Reading an antibody interface with a transposase HTH domain

An isoleucine on one of the target's helices offered a binder two things at once: a hydrophobic side chain to cover and a backbone available for hydrogen bonding. The starting antibody Fv used both. The target was a transposase IS30-like HTH domain-containing protein from the Bacillus cereus group.

Target sequence: MSYKIQKSQPFTISDLRKLEKKEKQTSRQRRITAVRMVMEGYTMVDVAAILGMHRQSVASYSKKVQRT

Starting Fv: VH: EVQLVESGGGLVQPGGSLRLSCEASEITISDYLMNWVRQAPGKGLEWVSIIYPSGATNYADSVKGRFTISRDNSKNTMYLQMNSLRAEDTAVYYCARFRIYNGFDFWGQGTLVTVSS VL: QSVLTQPPSVSAAPGQKVTISCSGSSSNIGINPVSWYQQLPGTAPKLLIYDNSDRASGIPDRFSGSKSGTSATLGITGLQTGDEADYYCGTMDDSSRRVVFGGGTKLTVL

Predicted starting complex, target first:
Amino acid sequence: MSYKIQKSQPFTISDLRKLEKKEKQTSRQRRITAVRMVMEGYTMVDVAAILGMHRQSVASYSKKVQRT
Amino acid sequence: EVQLVESGGGLVQPGGSLRLSCEASEITISDYLMNWVRQAPGKGLEWVSIIYPSGATNYADSVKGRFTISRDNSKNTMYLQMNSLRAEDTAVYYCARFRIYNGFDFWGQGTLVTVSS
Amino acid sequence: QSVLTQPPSVSAAPGQKVTISCSGSSSNIGINPVSWYQQLPGTAPKLLIYDNSDRASGIPDRFSGSKSGTSATLGITGLQTGDEADYYCGTMDDSSRRVVFGGGTKLTVL
């Protein structure tokens, strides 16, 4: 029924907040949070430090969510 | 073992200036969220300032415009430049590392700043 | 006033149980993990609980944490006289991009 969000559509910050709330796996939830924070204007190096993630992981997940 | 050692506290008159230092060992401070947290005598903890790995900073409203956080990565040392000091700035000043999922996991011993006529 | 609200004091006898509440908002406790700190007299604060409910290294399991909605709770069972301290909650506030603390709770063990 729903065509709310397709892979080719950019996620909004609100969309990511909803996904964060639904995600049960801690590591996957942190990946979603990382992308949201980058979208909120944090640098990738700061997001990695805030969340205790490797900088490459933040960069990798941000690319996967964003459209070229 | 990770150690954070504050220094530079002392007695200063209102309107004066002071610079605090926090020297770190066993961690590279430019990789982490480094903070100043203060505690007035008999009072609770008050967050003061943060410096991010990128060099971005933020401040509590009570100190904004008067205090400046900075660091020297070659010395692995963080600083707090405190200008236009007021009696209400009297406190023990701690440096501490913060991560959102880990809290403040390392604290220094604190350095006392007394602002008094 | 502190951004997060804690009772100013709590007390209980040795061996008993106490809880300490921490009340915030949707911009802080509601969306960010809560941590708890113990401050023994004359010492720097020490991390007790992080990520709402995880104990820091060396903290016994009689210390527990939980979060519901915009409130968090620190629980201490089997109270000992050495638990007499000030206890603080802390978290990130997204609306200000600042770290915020509760006002602190003095625990007295009678």

Every structure and change in binding here was computed, not measured. Numbering runs sequentially along each chain. Antibody residues are marked heavy or light, and unmarked residues belong to the target.

At the start, the heavy chain gathered around D46, A49, I50 and L51, while the light chain reached R17, E40 and Y42. Each round was compared with the baseline, the best design so far, and only improvements were carried forward.

In round 1, I to L at heavy position 100, in CDR-H3, was predicted to benefit binding and became the baseline. Both residues made a backbone-to-backbone hydrogen bond with I50 and packed against it, but leucine gave up a contact with L51. The contacts did not explain the gain, though moving the side-chain branch away from the backbone may have eased the fit.

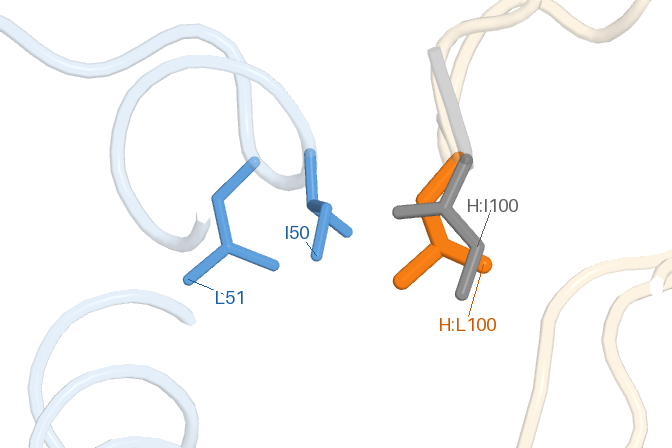
I to L at heavy position 100 beside I50 and L51, with the old side chain gray, the new one orange and target residues blue. These views use one predicted model apiece and draw its polar contacts as dashes; the text goes by what most predictions agree on, which may be fewer bonds.

Round 2 combined Y to F at heavy position 52, in CDR-H2, with I to A at light position 31, in CDR-L1. The model indicated a stronger interface, and both were kept. Phenylalanine lay against D46 and I50 as tyrosine had, suggesting that the hydroxyl was dispensable. Light position 31 still only grazed R17, and light D94 lost a salt bridge to R36, so the source of the gain was unclear.

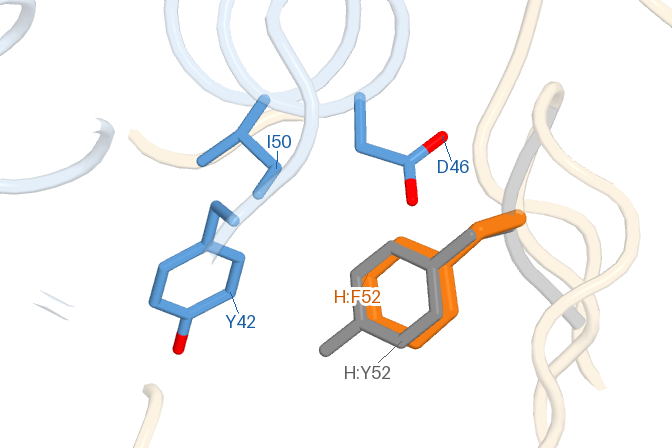
Y to F at heavy position 52, with Y42, D46 and I50.

With D to E at heavy position 31 in round 3, predicted binding appeared essentially unaffected. Either acid at this CDR-H1 position merely brushed A49.

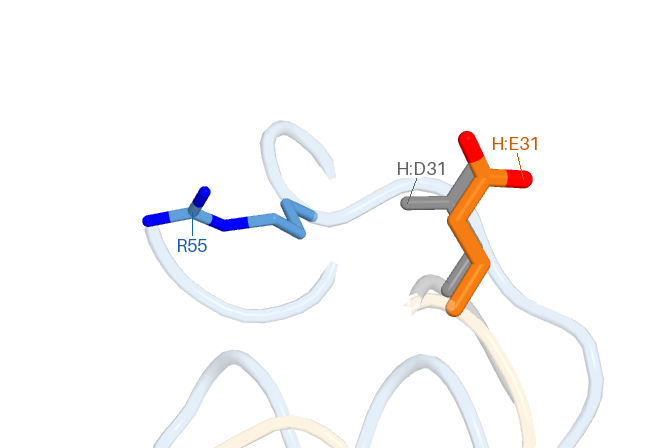
D to E at heavy position 31, with R55.

In round 4, the form with N to E at light position 32 was predicted to perform far worse than the baseline. This CDR-L1 asparagine had no steady contact to lose, and the variant could not be placed reliably on the target, leaving the drop unexplained.

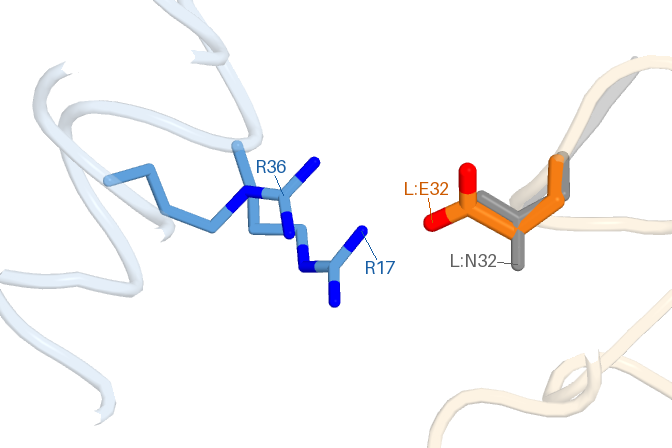
N to E at light position 32, overlaid on the earlier pose, with R17 and R36.

Round 5, Y to F at heavy position 101 with R to I at light position 97, was flagged for a predicted affinity loss. The CDR-H3 ring still rested on R30 and L51. In CDR-L3, isoleucine kept arginine's packing against Y42 but lost its hydrogen bond to the E40 backbone. That loss, or the missing tyrosine hydroxyl, may have outweighed a new backbone hydrogen bond from light A31 to R17.

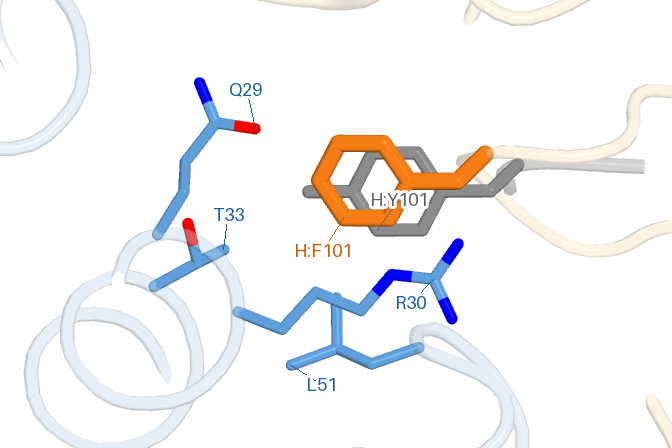
Y to F at heavy position 101, with Q29, R30, T33 and L51.

Round 6 brought S to N at heavy position 54, Y to K at heavy position 101 and D to E at light position 51. Judged against the baseline, they greatly diminished predicted binding, with no dependable pose. The CDR-H2 serine had bonded to D46 through both backbone and side chain, the tyrosine had covered R30 and L51, and the CDR-L2 aspartate had grazed R30. Lysine near R30 may have been repelled, but no substitution was isolated.

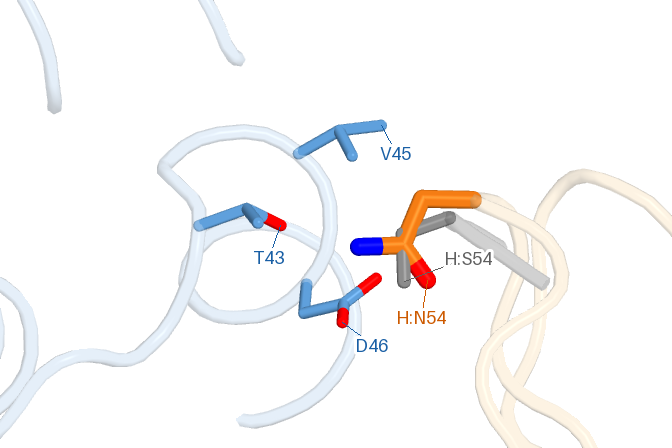
S to N at heavy position 54, overlaid on the earlier pose, with T43, V45 and D46.

In round 7, M to Y at light position 92 was predicted to be neutral. This CDR-L3 methionine had no steady contact, whereas tyrosine hydrogen-bonded to Y42. The extra bond was not enough to replace the baseline.

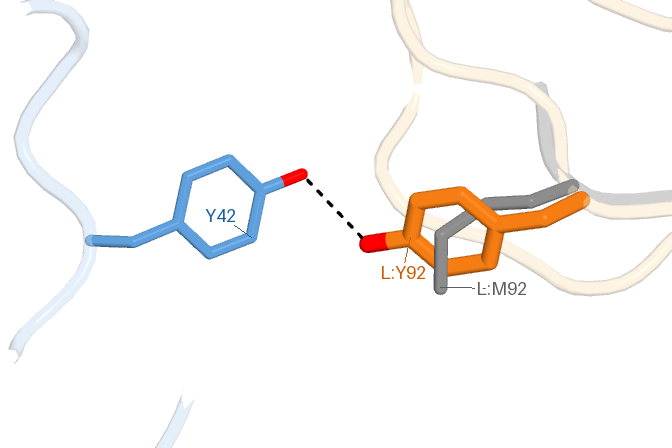
M to Y at light position 92, with Y42.

Round 8 paired D to Y at heavy position 31 with P to L at heavy position 53. The model indicated a much weaker interface and gave no trustworthy pose. Proline had packed against A49, which aspartate only skimmed. Larger residues may have crowded that small alanine, or CDR-H2 may have needed proline's rigidity.

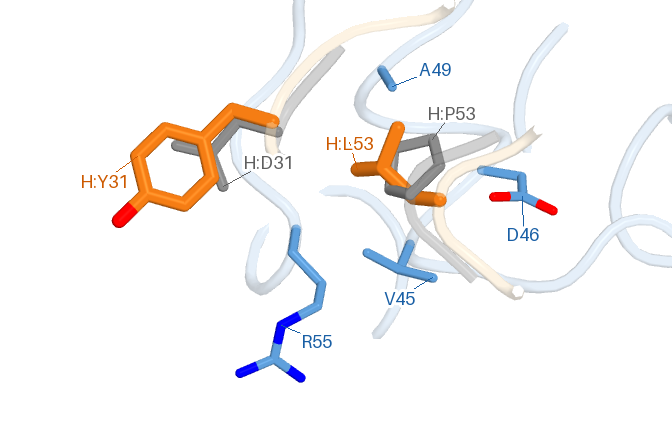
P to L at heavy position 53 and D to Y at heavy position 31, with V45, D46, A49 and R55.

With S to Y at heavy position 54 and Y to L at heavy position 101 in round 9, predicted binding appeared sharply diminished. The pose was uncertain. The pair removed both the small hydroxyl side chain bonded to D46 and the ring against R30 and L51, and either loss could have mattered.

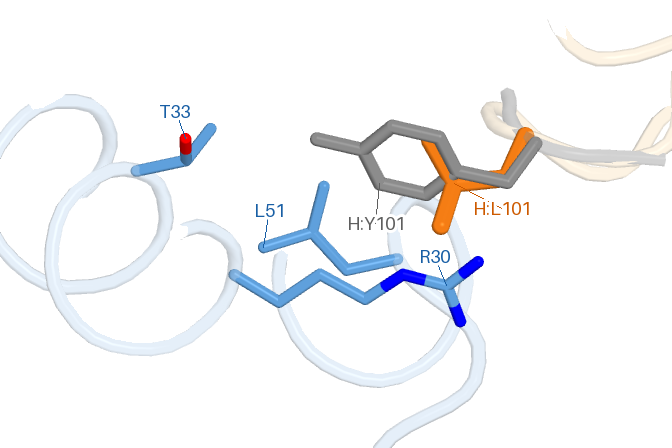
Y to L at heavy position 101, overlaid on the earlier pose, with R30, T33 and L51.

In round 10, the form with Y to T at heavy position 101 was predicted to perform far worse than the baseline. This single substitution left no reliable pose. Threonine retained a hydroxyl but was probably too short to span R30 and L51 as the ring had.

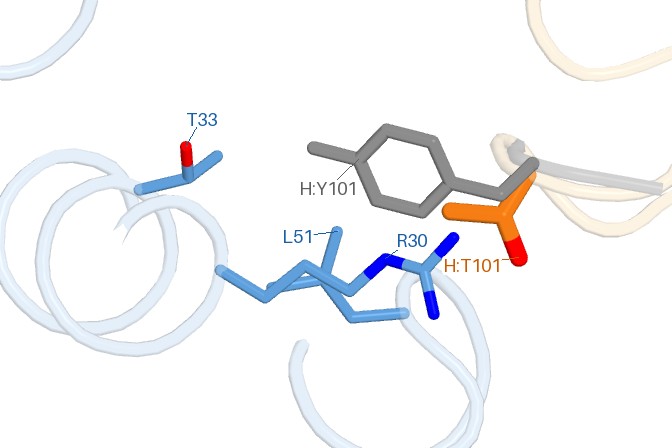
Y to T at heavy position 101, with R30, T33 and L51.

Round 11, F to E at heavy position 52, was flagged for a large predicted affinity loss. Phenylalanine had covered D46 and I50. Although the variant's placement was uncertain, a carboxylate there would probably have repelled the aspartate and made a poor partner for the isoleucine.

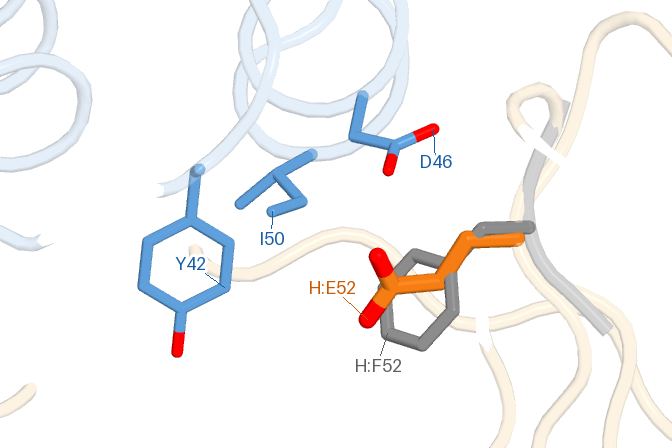
F to E at heavy position 52, with Y42, D46 and I50.

In round 12, S to K at heavy position 54 conferred much poorer predicted binding than the baseline, with no settled pose. A positive charge near D46 might have seemed attractive, but serine's close hydrogen bonds probably depended on a geometry that the long lysine could not reproduce.

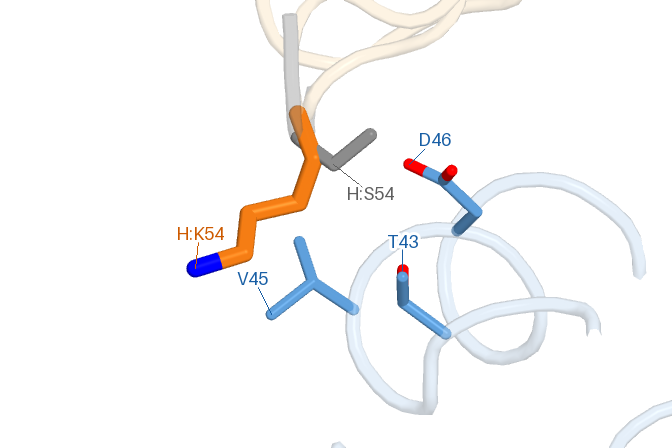
S to K at heavy position 54, with T43, V45 and D46.

Round 13 joined N to E at light position 32 with M to Y at light position 92. The pair was predicted to benefit binding and became the baseline. Where neither old residue had a steady contact, glutamate formed a salt bridge with R17 and tyrosine hydrogen-bonded to Y42. The light A31 backbone also bonded to R17, and light D94 regained its bridge to R36, although it now sat near the like-charged E40.

Separately, these substitutions had been strongly harmful and neutral in the predictions. Perhaps the tyrosine steadied the light chain in a position where the glutamate could reach R17.

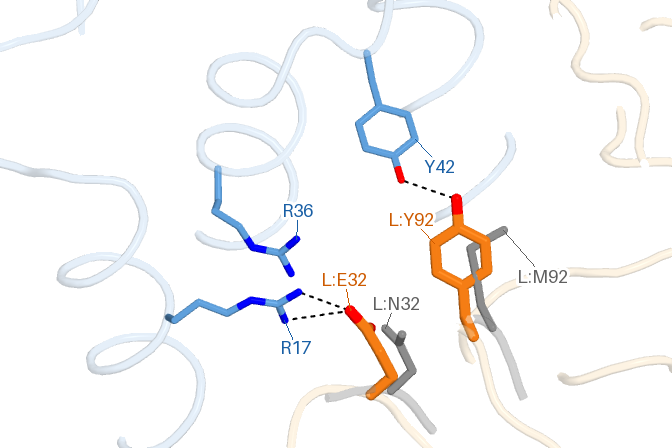
N to E at light position 32 and M to Y at light position 92, with R17, R36 and Y42.

Round 14 made D to E at heavy position 31 and A to S at heavy position 56. In the model, the interface stayed about as strong. Before and after, these positions only brushed A49 and D46, respectively.

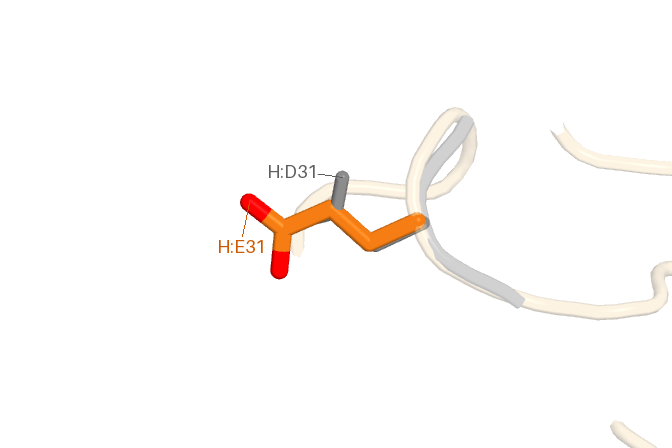
D to E at heavy position 31.

Round 15 introduced F to L at heavy position 52, G to Q at light position 30 and Y to F at light position 92. In their presence, predicted binding appeared diminished. Leucine reached D46 but no longer I50, glutamine lost glycine's faint contact with K21, and phenylalanine lacked the hydroxyl that had bonded to Y42. Light D94 also lost its bonds to R36 and Y42 and its proximity to E40. The cost may have been shared among these changes.

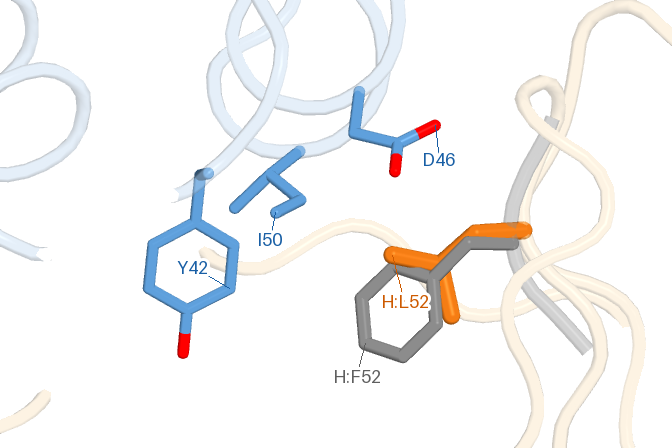
F to L at heavy position 52, with Y42, D46 and I50.

The round 16 form carried L to F at heavy position 100, Y to F at light position 92 and R to Y at light position 97. It was predicted to perform far worse than the baseline and could not be placed with confidence. The groups that bonded to Y42 and the E40 backbone were gone, and a bulkier ring may have disturbed the backbone pairing with I50.

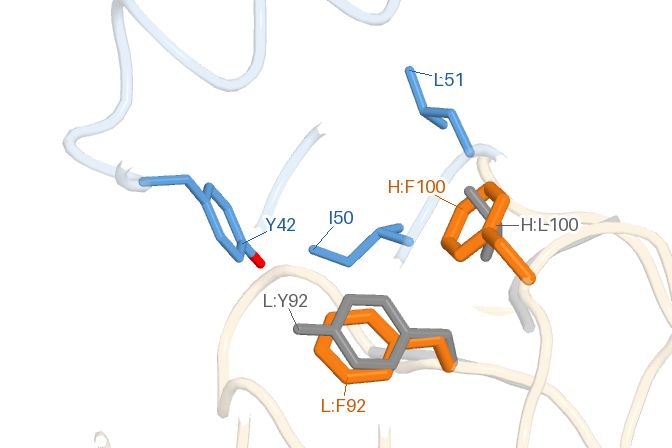
L to F at heavy position 100 and Y to F at light position 92, overlaid on the earlier pose, with Y42, I50 and L51.

Round 17 combined D to E at heavy position 31, L to V at heavy position 33 and A to P at light position 56. It was flagged for a predicted affinity gain, and all three entered the baseline. Valine kept leucine's CDR-H1 packing against A49 and I50, glutamate only grazed A49, and the CDR-L2 position still had no steady contact. Nearby, heavy F98 and heavy R99 closed onto I50 as heavy L100 stopped packing there, and heavy F52 reached Y42. The smaller valine may have made room, but it was never tested alone.

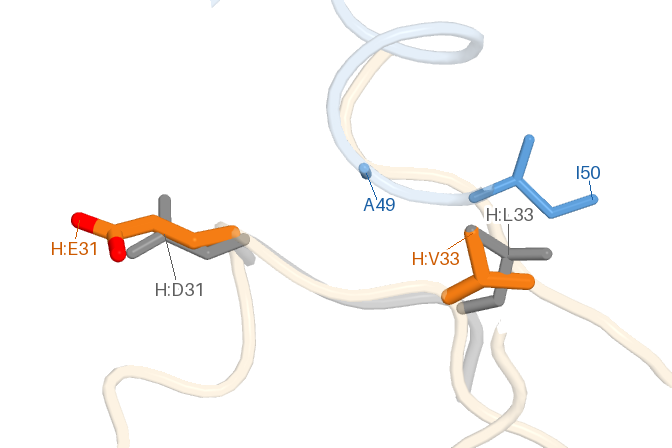
L to V at heavy position 33 and D to E at heavy position 31, with A49 and I50.

In round 18, V to A at heavy position 33 with F to N at heavy position 98 conferred far weaker predicted binding than the baseline, leaving no credible pose. Both old residues had lain against I50, and valine against A49 too. Shrinking one and making the other polar probably stripped away too much hydrophobic cover.

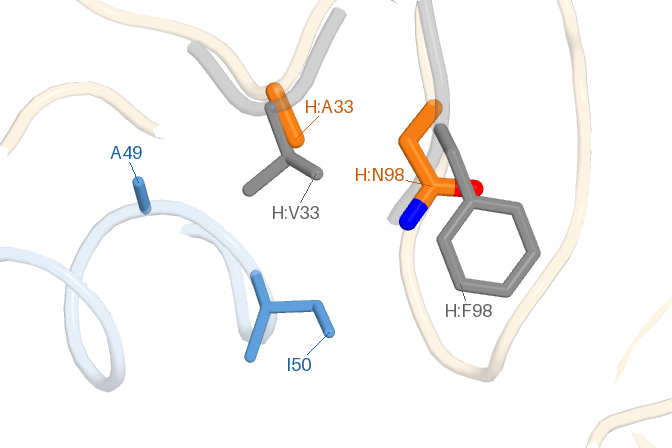
V to A at heavy position 33 and F to N at heavy position 98, overlaid on the earlier pose, with A49 and I50.

The best design was therefore that of round 17, predicted to be far better than the start, with a confidently modelled interface. Its substitutions gave E31, V33, F52 and L100 in the heavy chain, and A31, E32, P56 and Y92 in the light chain.

Final Fv: VH: EVQLVESGGGLVQPGGSLRLSCEASEITISEYVMNWVRQAPGKGLEWVSIIFPSGATNYADSVKGRFTISRDNSKNTMYLQMNSLRAEDTAVYYCARFRLYNGFDFWGQGTLVTVSS VL: QSVLTQPPSVSAAPGQKVTISCSGSSSNIGAEPVSWYQQLPGTAPKLLIYDNSDRPSGIPDRFSGSKSGTSATLGITGLQTGDEADYYCGTYDDSSRRVVFGGGTKLTVL

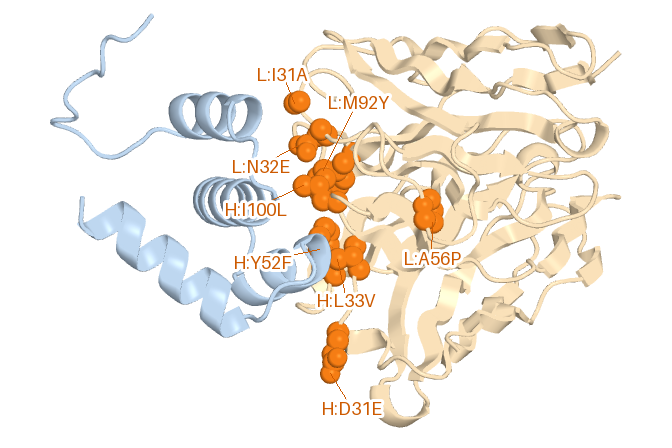
The final complex, with the target pale blue, the binder pale orange and side chains that differ from the start as orange spheres.

Overall, the predictions favored fitted hydrophobic cover over A49, I50 and L51, supplied by heavy V33, heavy P53, heavy F98 and heavy L100, the last also pairing its backbone with I50. Beside D46 they favored phenylalanine at heavy position 52 and a small, hydrogen-bonding serine at heavy position 54. Heavy position 101 suited tyrosine, which finally lay across Q29, R30, T33 and L51 and hydrogen-bonded to T33.

From the light chain they favored polar partners: acids at light positions 32, 51 and 94 facing R17, R30 and R36, tyrosine at light position 92 bonding to Y42, and arginine at light position 97 reaching the E40 backbone. They argued against an acid at heavy position 52, long side chains at heavy position 54, losing the ring at heavy position 101, thinning the cover over I50, and introducing light E32 without light Y92.